# Side-chain requirements of an antibody Fv against an L-PSP family endoribonuclease

The binder covers a surface of helical segments and neighbouring loops on an endoribonuclease L-PSP family protein from Dikarya. Acidic side chains dominate one part of this surface, while another is largely nonpolar. The structures and binding outcomes described here all come from computation, and none has been measured.

Target sequence: MPSFKSIVPPGPSEEWSIAYHYAQAIDLGNGFVKISGQGGWDEKGEIASDPQKEVELTIKNVDDVFKAAGLRGWEDVYYVRSYHLDIDATLPFVGEALKKRIPGHRPGCTATGVTRLALPTMKLEIEVDAKKHTE

Starting Fv: VH: QVQLVQSGAEVKKPGASVKVSCKAFGYTFIYHRIHWVRQAPGQGLEWVGWISGYAGYTNYAQKFQGRVTMTRDTSISTAYMELSRLRSDDTAVYYCARDQLLGGYWDIWGQGTMVTVSS VL: DIQMTQSPSSVSASVGDRVTIACRASESVGNVLNWYQQRPGKAPQLLIYAASKLHSGVPSRFSGSGSGTDFTLTINSLQPEDFATYYCQQGYSKTITFGGGTKLEIK

Here is the predicted structure of the unmutated complex.
Amino acid sequence: MPSFKSIVPPGPSEEWSIAYHYAQAIDLGNGFVKISGQGGWDEKGEIASDPQKEVELTIKNVDDVFKAAGLRGWEDVYYVRSYHLDIDATLPFVGEALKKRIPGHRPGCTATGVTRLALPTMKLEIEVDAKKHTE
Amino acid sequence: QVQLVQSGAEVKKPGASVKVSCKAFGYTFIYHRIHWVRQAPGQGLEWVGWISGYAGYTNYAQKFQGRVTMTRDTSISTAYMELSRLRSDDTAVYYCARDQLLGGYWDIWGQGTMVTVSS
Amino acid sequence: DIQMTQSPSSVSASVGDRVTIACRASESVGNVLNWYQQRPGKAPQLLIYAASKLHSGVPSRFSGSGSGTDFTLTINSLQPEDFATYYCQQGYSKTITFGGGTKLEIK
Repeated sequence: MPSFKSIVPPGPSEEWSIAYHYAQAIDLGNGFVKISGQGGWDEKGEIASDPQKEVELTIKNVDDVFKAAGLRGWEDVYYVRSYHLDIDATLPFVGEALKKRIPGHRPGCTATGVTRLALPTMKLEIEVDAKKHTE
Repeated sequence: QVQLVQSGAEVKKPGASVKVSCKAFGYTFIYHRIHWVRQAPGQGLEWVGWISGYAGYTNYAQKFQGRVTMTRDTSISTAYMELSRLRSDDTAVYYCARDQLLGGYWDIWGQGTMVTVSS
Repeated sequence: DIQMTQSPSSVSASVGDRVTIACRASESVGNVLNWYQQRPGKAPQLLIYAASKLHSGVPSRFSGSGSGTDFTLTINSLQPEDFATYYCQQGYSKTITFGGGTKLEIK
């Protein structure tokens, strides 16, 4: 069976990974990578107050995990799950951001409204499943 | 038991600096942020800033930017706040408090350190 | 910075009374609002977090409510040990701010 590889890149989420005993990504060892939910935090771990900025930072923070996990980028993503405190406020911005990043690629998607996210100021969280390019 | 223990009272002259320590007991220091809050005699609470335990990131209230430096020593589970160019209106009790990150609340406070600035 | 305004600034009440303290934010803080009790000469102690959740060991006579900009702390059946100053605190923005405090005096 392939060994799992835990990925905890340097940055603000590293403290959470250590404190709460989880990885920012898991490389399954067979080309698949599962990326833990990312939020819209800045370089110090503070959540952006503006919803559009929060979405943009969430997408950027997922990009940073892609680099650490050896993925090319959003083109390697096959499934996206987004979680929203107010889905009407943030889902359109998520759609716009993905269209800008991967205009020729449409991953699978689930978007869900929730009553609370893990950090008290989070309004959005995105988790992704990816597969490394095998060529 | 979980607690924060601060250094003793300080008396300083205007223009000097003060460094207050806050030692953590009973929990894993690097998992949490430490906030610093001050309270002038007869006044309310005023946030000074925080330092993260693991990486030492800092965030200061604008009022203190350029005069405050927060550091920590993870080997002895201790946070420090240094305030420079002291003025008489810096006279206050300075508290440290532990941030419960997922809850966003400060559940453990130090006993406070009185800093008196007098000419 | 988000300004936190508490009212009243002080209140005198008798043992057994119900006391309500208001806290208003200058802009929405969601539910990221905490209440602290400070007894004379002591450090603040957490009472309520996330606007309405009681911290462990806090008596059930304390309750919090509100969201967005308007919040209240309620003390039912006031006890002598409730003589203290009460502060609200928002943790929503990068700059943390407190209300000005409400001093509760027991008659």

Binder residues carry the prefix VH or VL, and unprefixed residues belong to the target. Numbering is sequential along each chain and follows no antibody scheme.

In the starting model, the first two VH loops meet the helical residues E14, E15, I18 and A19. VH R33 and VL K94 form salt bridges with the loop residues E46 and D42, respectively, and the third VH loop lies against W16, Y20, A118 and L119. Each variant is made from the running best and compared with it.

## 1. VH Y31L, VH Y57N and VL V32T

Swapping in VH Y31L, VH Y57N and VL V32T is expected to reduce affinity sharply. Originally, VH Y31 rests against I18 and A19, VH Y57 skims G11, P12, E15 and E43, and VL V32 covers P120 and T121. The variant cannot be placed reliably on the target, so the loss cannot be traced to particular contacts.

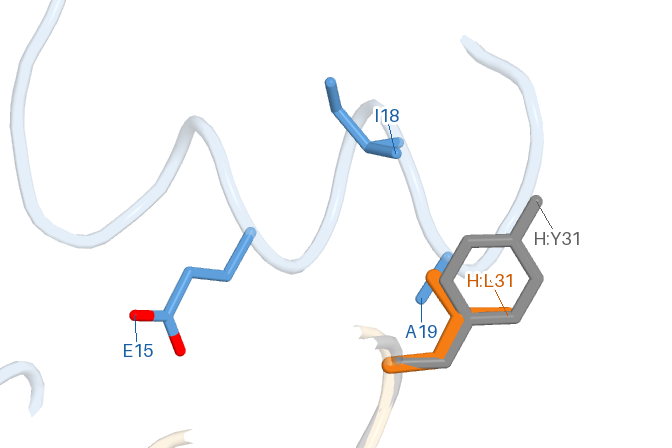
VH Y31L laid onto the earlier pose near E15, I18 and A19, with the old side chain gray, the new one orange and target residues blue. The close-ups each come from a single predicted structure, whose polar contacts are dashed; some don't hold up in repeat predictions, and the text doesn't count them.

## 2. VH G104M

With VH G104M, predicted affinity falls. Methionine settles against P120, which glycine only grazes, but VH L102 loses its backbone hydrogen bond to R116 and its packing against A118, and VL V32 loses its packing against T121. The added bulk may unsettle its neighbours.

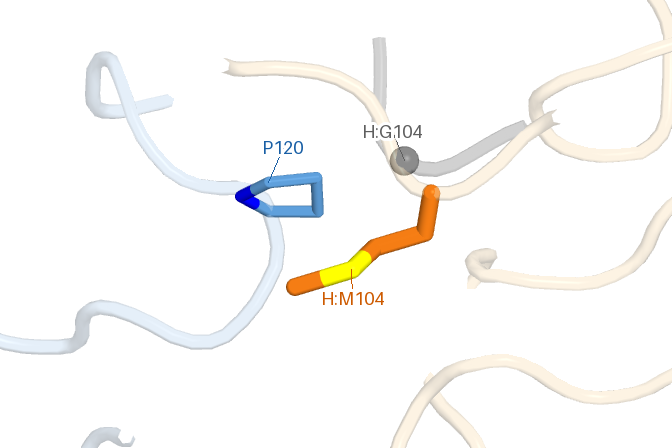
VH G104M beside target P120.

## 3. VH D99L, VH G104M and VL G91A

Combining VH D99L, VH G104M and VL G91A is expected to enhance affinity greatly, and this variant becomes the running best. VH M104 again meets P120, whereas VH position 99 has no stable target contact and VL position 91 only brushes T121, before and after.

Elsewhere, VH W50 gains a hydrogen bond to E46 and VH Y57 closes against E15. The hydrogen bonds from VH R33 to the K44 backbone and from VL Y92 to K123 disappear, as does VL V32 packing against T121. Since the methionine alone is unfavourable, one or both companion swaps must matter, perhaps by adjusting loop shape.

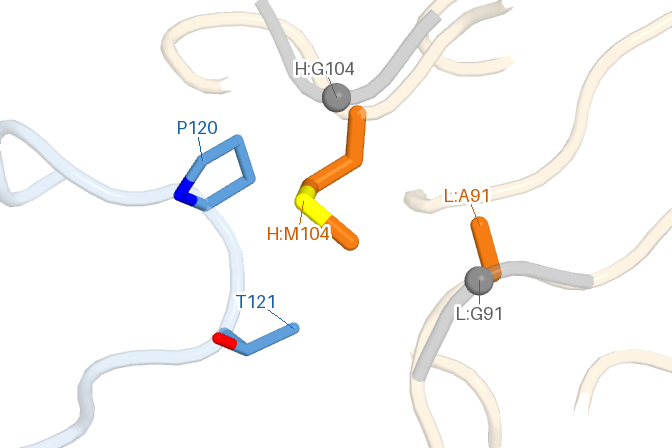
VH G104M and VL G91A with target P120 and T121.

## 4. VH Y54H, VH A55N and VL A91L

After VH Y54H, VH A55N and VL A91L, the modelled interface deteriorates markedly. Histidine stays against E14 and E15 but lacks the tyrosine's hydrogen bond to E14 and its contact with I18. Asparagine gives up the alanine's packing and backbone hydrogen bond with E15, and VH Y57 also loosens from that glutamate. VL L91 remains peripheral. A poorer fit to the helix is a plausible cause, although no swap is isolated.

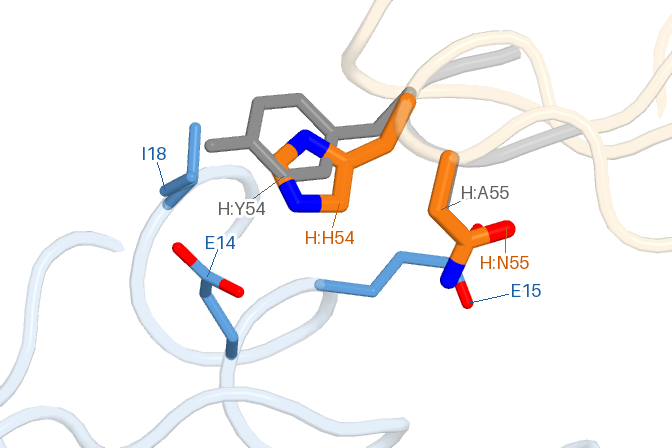
VH Y54H and VH A55N with target E14, E15 and I18.

## 5. VH Y31V, VH Y54D and VH A55I

With VH Y31V, VH Y54D and VH A55I, predicted affinity falls steeply. The original residues together cover E14, E15, I18 and A19, and the variant yields no trustworthy bound arrangement. Removing aromatic rings and placing an aspartate near glutamates could both contribute.

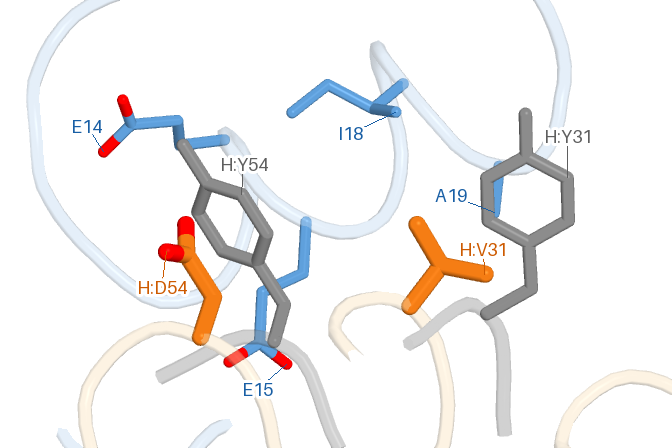
VH Y54D and VH Y31V with target E14, E15, I18 and A19.

## 6. VH G103M

VH G103M is expected to enhance affinity and is carried forward. Methionine, like glycine, makes only glancing contact with R116 and P120, so the contacts do not explain the gain. Replacing a flexible glycine may help the loop hold its shape.

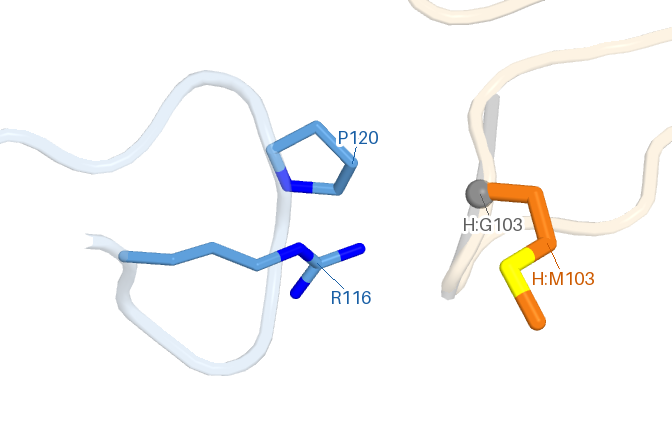
VH G103M near target R116 and P120.

## 7. VH A55K

Predicted affinity rises with VH A55K, which joins the running best. Lysine keeps the alanine's packing and backbone hydrogen bond with E15, and also lies along E14 and forms a salt bridge with it. VH Y54 loses its hydrogen bond to E14, while VH Y57 gains packing against K44. A long, positively charged side chain appears well suited to this acidic helix.

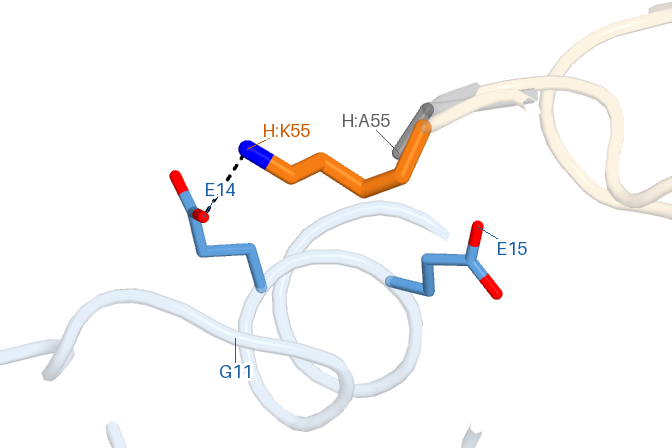
VH A55K with target G11, E14 and E15.

## 8. VH Y57V, VL S93D and VL K94D

Together, VH Y57V, VL S93D and VL K94D are expected to reduce affinity greatly. The tyrosine spans G11, P12, E15 and K44, but valine retains only K44. VL D94 still touches E46 but loses the salt bridge to D42, and VL position 93 stays at the fringe of S49. Hydrogen bonds from VH S52 and VH K55 to E15 also vanish. Reduced packing and repulsion from the acidic loop are both plausible causes.

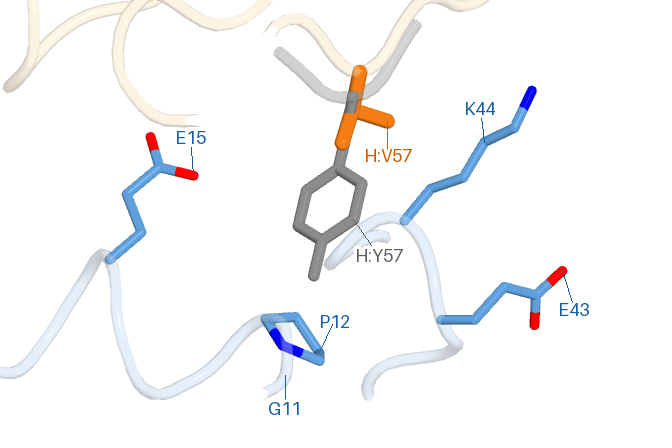
VH Y57V with target G11, P12, E15, E43 and K44.

## 9. VH M103Y

VH M103Y leaves predicted affinity about the same, so methionine stays. Tyrosine skims P120 but no longer R116, and VL Y92 gains a hydrogen bond to the S49 backbone. The similar showing of these side chains fits the idea that replacing glycine matters more here than any specific contact.

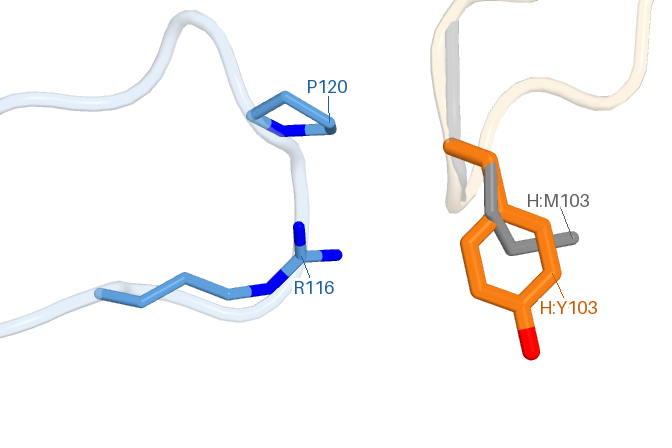
VH M103Y near target R116 and P120.

## 10. VH K55S

Predicted affinity falls sharply with VH K55S. Serine loses the salt bridge to E14 and the backbone hydrogen bond to E15, which it now scarcely reaches. VH Y57 also loosens from P12 and E15, and VH R33 loses its hydrogen bond to the G45 backbone. The lysine thus seems to support neighbouring contacts as well as supplying charge.

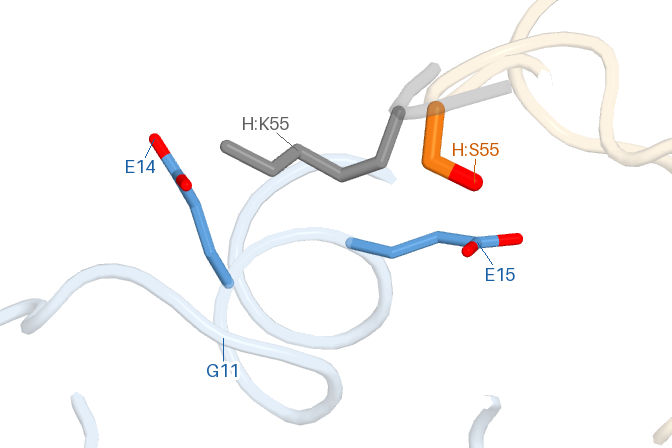
VH K55S with target G11, E14 and E15.

## 11. VH G53P, VH K55N and VH L102F

With VH G53P, VH K55N and VH L102F, the modelled interface deteriorates severely. Phenylalanine preserves the leucine's contacts with Y20 and R116 and adds A118 and L119, while proline, like glycine, has no lasting target contact. Asparagine sheds the lysine's interactions much as serine does. That loss may outweigh the extra packing, though the other swaps could carry costs of their own.

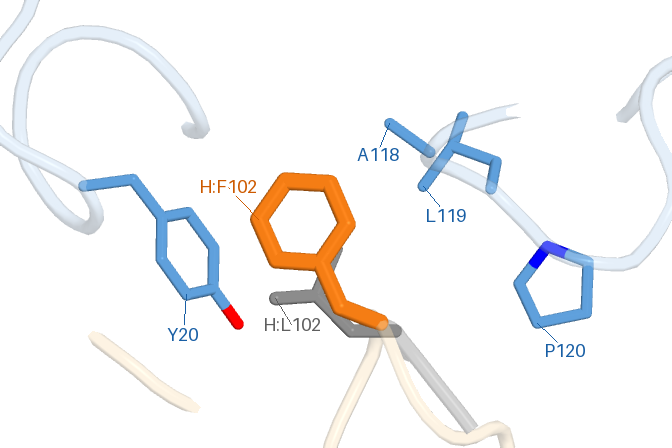
VH L102F with target Y20, A118, L119 and P120.

## 12. VH Y57K

VH Y57K is expected to reduce affinity substantially. The ring's close fit against G11, P12, E15 and K44 gives way to marginal contacts, and VH K55 loses its hold on E15. Despite the nearby acids, positive charge apparently cannot replace a broad aromatic face here.

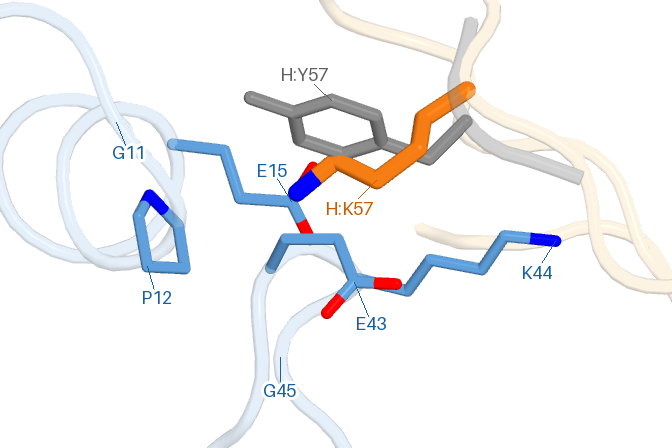
VH Y57K with target G11, P12, E15, E43, K44 and G45.

## 13. VL K94F

Under VL K94F, predicted affinity falls by a wide margin. Phenylalanine lies against G45 and E46 and makes a backbone hydrogen bond to E46, but the salt bridge to D42 is gone. VH W50 also loses its hydrogen bond and packing with E46. New nonpolar contact seems a poor exchange for charge pairing on this acidic loop.

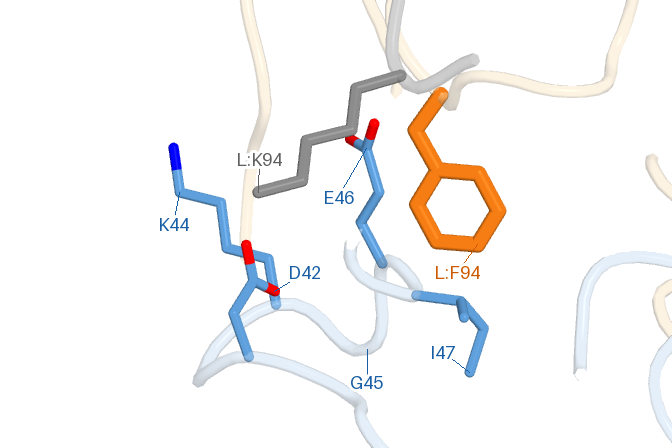
VL K94F with target D42, K44, G45, E46 and I47.

## 14. VH W106Y

Predicted affinity is essentially unchanged by VH W106Y, and tryptophan is retained. Neither residue engages the target consistently, which may explain why either ring is tolerated.

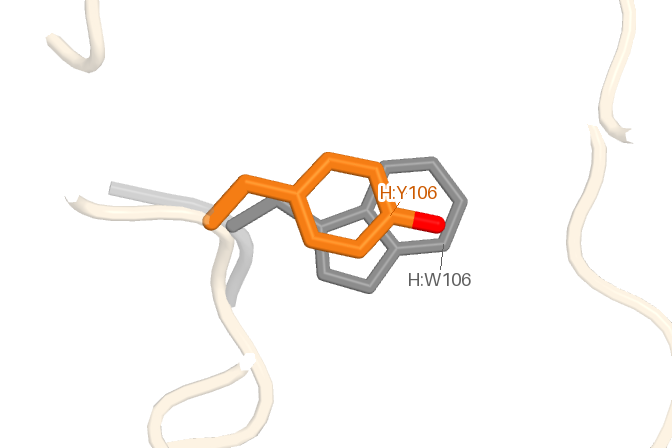
VH W106Y, with no target residue close enough to be drawn.

## 15. VH Y31S, VH R33K and VH Y57E

The swaps VH Y31S, VH R33K and VH Y57E are expected to reduce affinity strongly. Serine keeps A19 but loses I18. Lysine, although still positive, reproduces neither the arginine's salt bridge to E46 nor its hydrogen bond to the G45 backbone. Glutamate merely brushes E43 and K44 in place of the tyrosine's broad packing. Each swap removes contacts, so their shares of the loss cannot be separated.

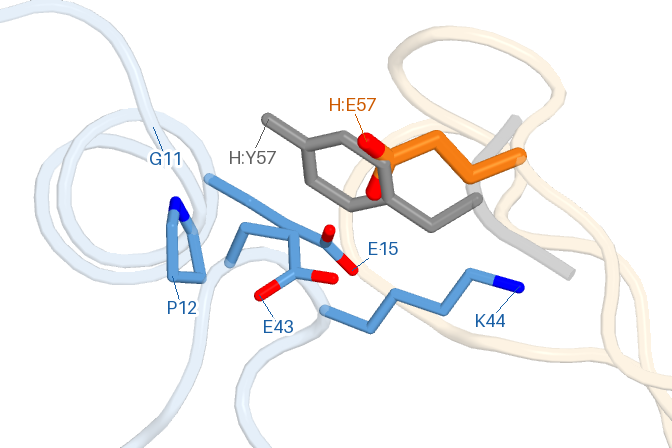
VH Y57E with target G11, P12, E15, E43 and K44.

## 16. VH S52G

The modelled interface deteriorates with VH S52G. The serine's hydrogen bond to E15 disappears, and VH Y57 loses packing against P12 and K44. New hydrogen bonds from VH R33 to the K44 backbone and from VH Y54 to E14 apparently fail to compensate, suggesting that the small hydroxyl helps seat this loop.

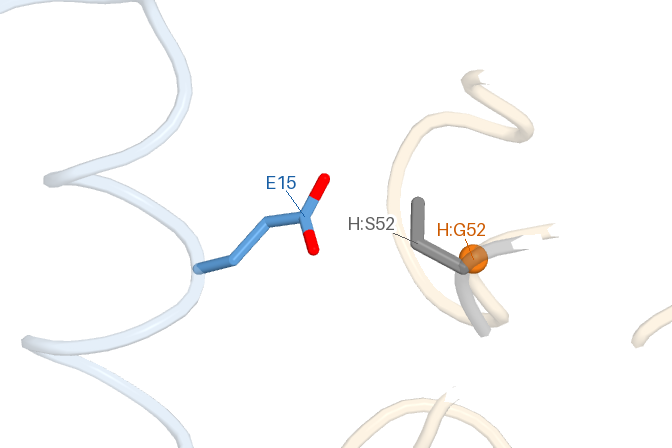
VH S52G beside target E15.

## The final design and what the target favours

The overall best is variant 7, which carries VH A55K, VH D99L, VH G103M, VH G104M and VL G91A. Its predicted affinity is far higher than that of the starting Fv, and its interface is modelled with confidence.

Final Fv: VH: QVQLVQSGAEVKKPGASVKVSCKAFGYTFIYHRIHWVRQAPGQGLEWVGWISGYKGYTNYAQKFQGRVTMTRDTSISTAYMELSRLRSDDTAVYYCARLQLLMMYWDIWGQGTMVTVSS VL: DIQMTQSPSSVSASVGDRVTIACRASESVGNVLNWYQQRPGKAPQLLIYAASKLHSGVPSRFSGSGSGTDFTLTINSLQPEDFATYYCQQAYSKTITFGGGTKLEIK

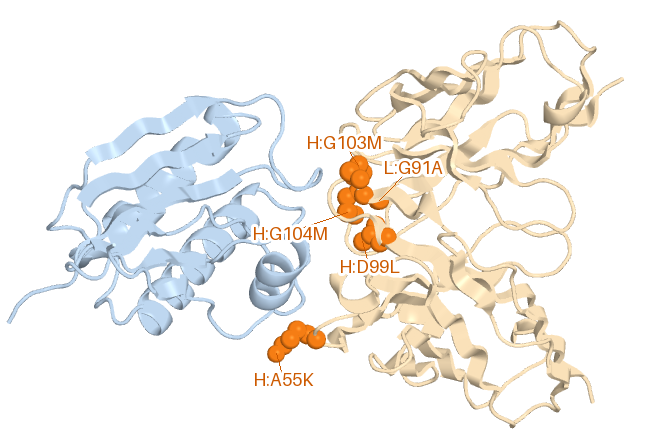
The whole final complex, with the target pale blue, the binder pale orange and side chains that differ from the start shown as orange spheres.

The predictions favour positive side chains that reach specific acids: VH K55 to E14, VL K94 to D42 and, on less direct evidence, VH R33 to E46. Around them, they favour a broad aromatic ring at VH position 57 and a small hydrogen-bonding residue at VH position 52. VH Y31 and VH Y54 cover the helix and appear worth keeping, although they are changed only in combination. VH W50 and VH T58 add contacts with E46 and K44 but remain untested.

On the nonpolar side, the preferred model places VH L101 against W16 and L119, VH L102 against Y20, and VH M104 and VL V32 against P120. That methionine is favoured only in the combination with VH L99 and VL A91, while VH position 103 does about equally well with methionine or tyrosine. The predictions argue against short polar residues at VH position 55, replacing the ring at VH position 57, removing the positive charge at VL position 94, and adding bulk that costs neighbouring residues their contacts.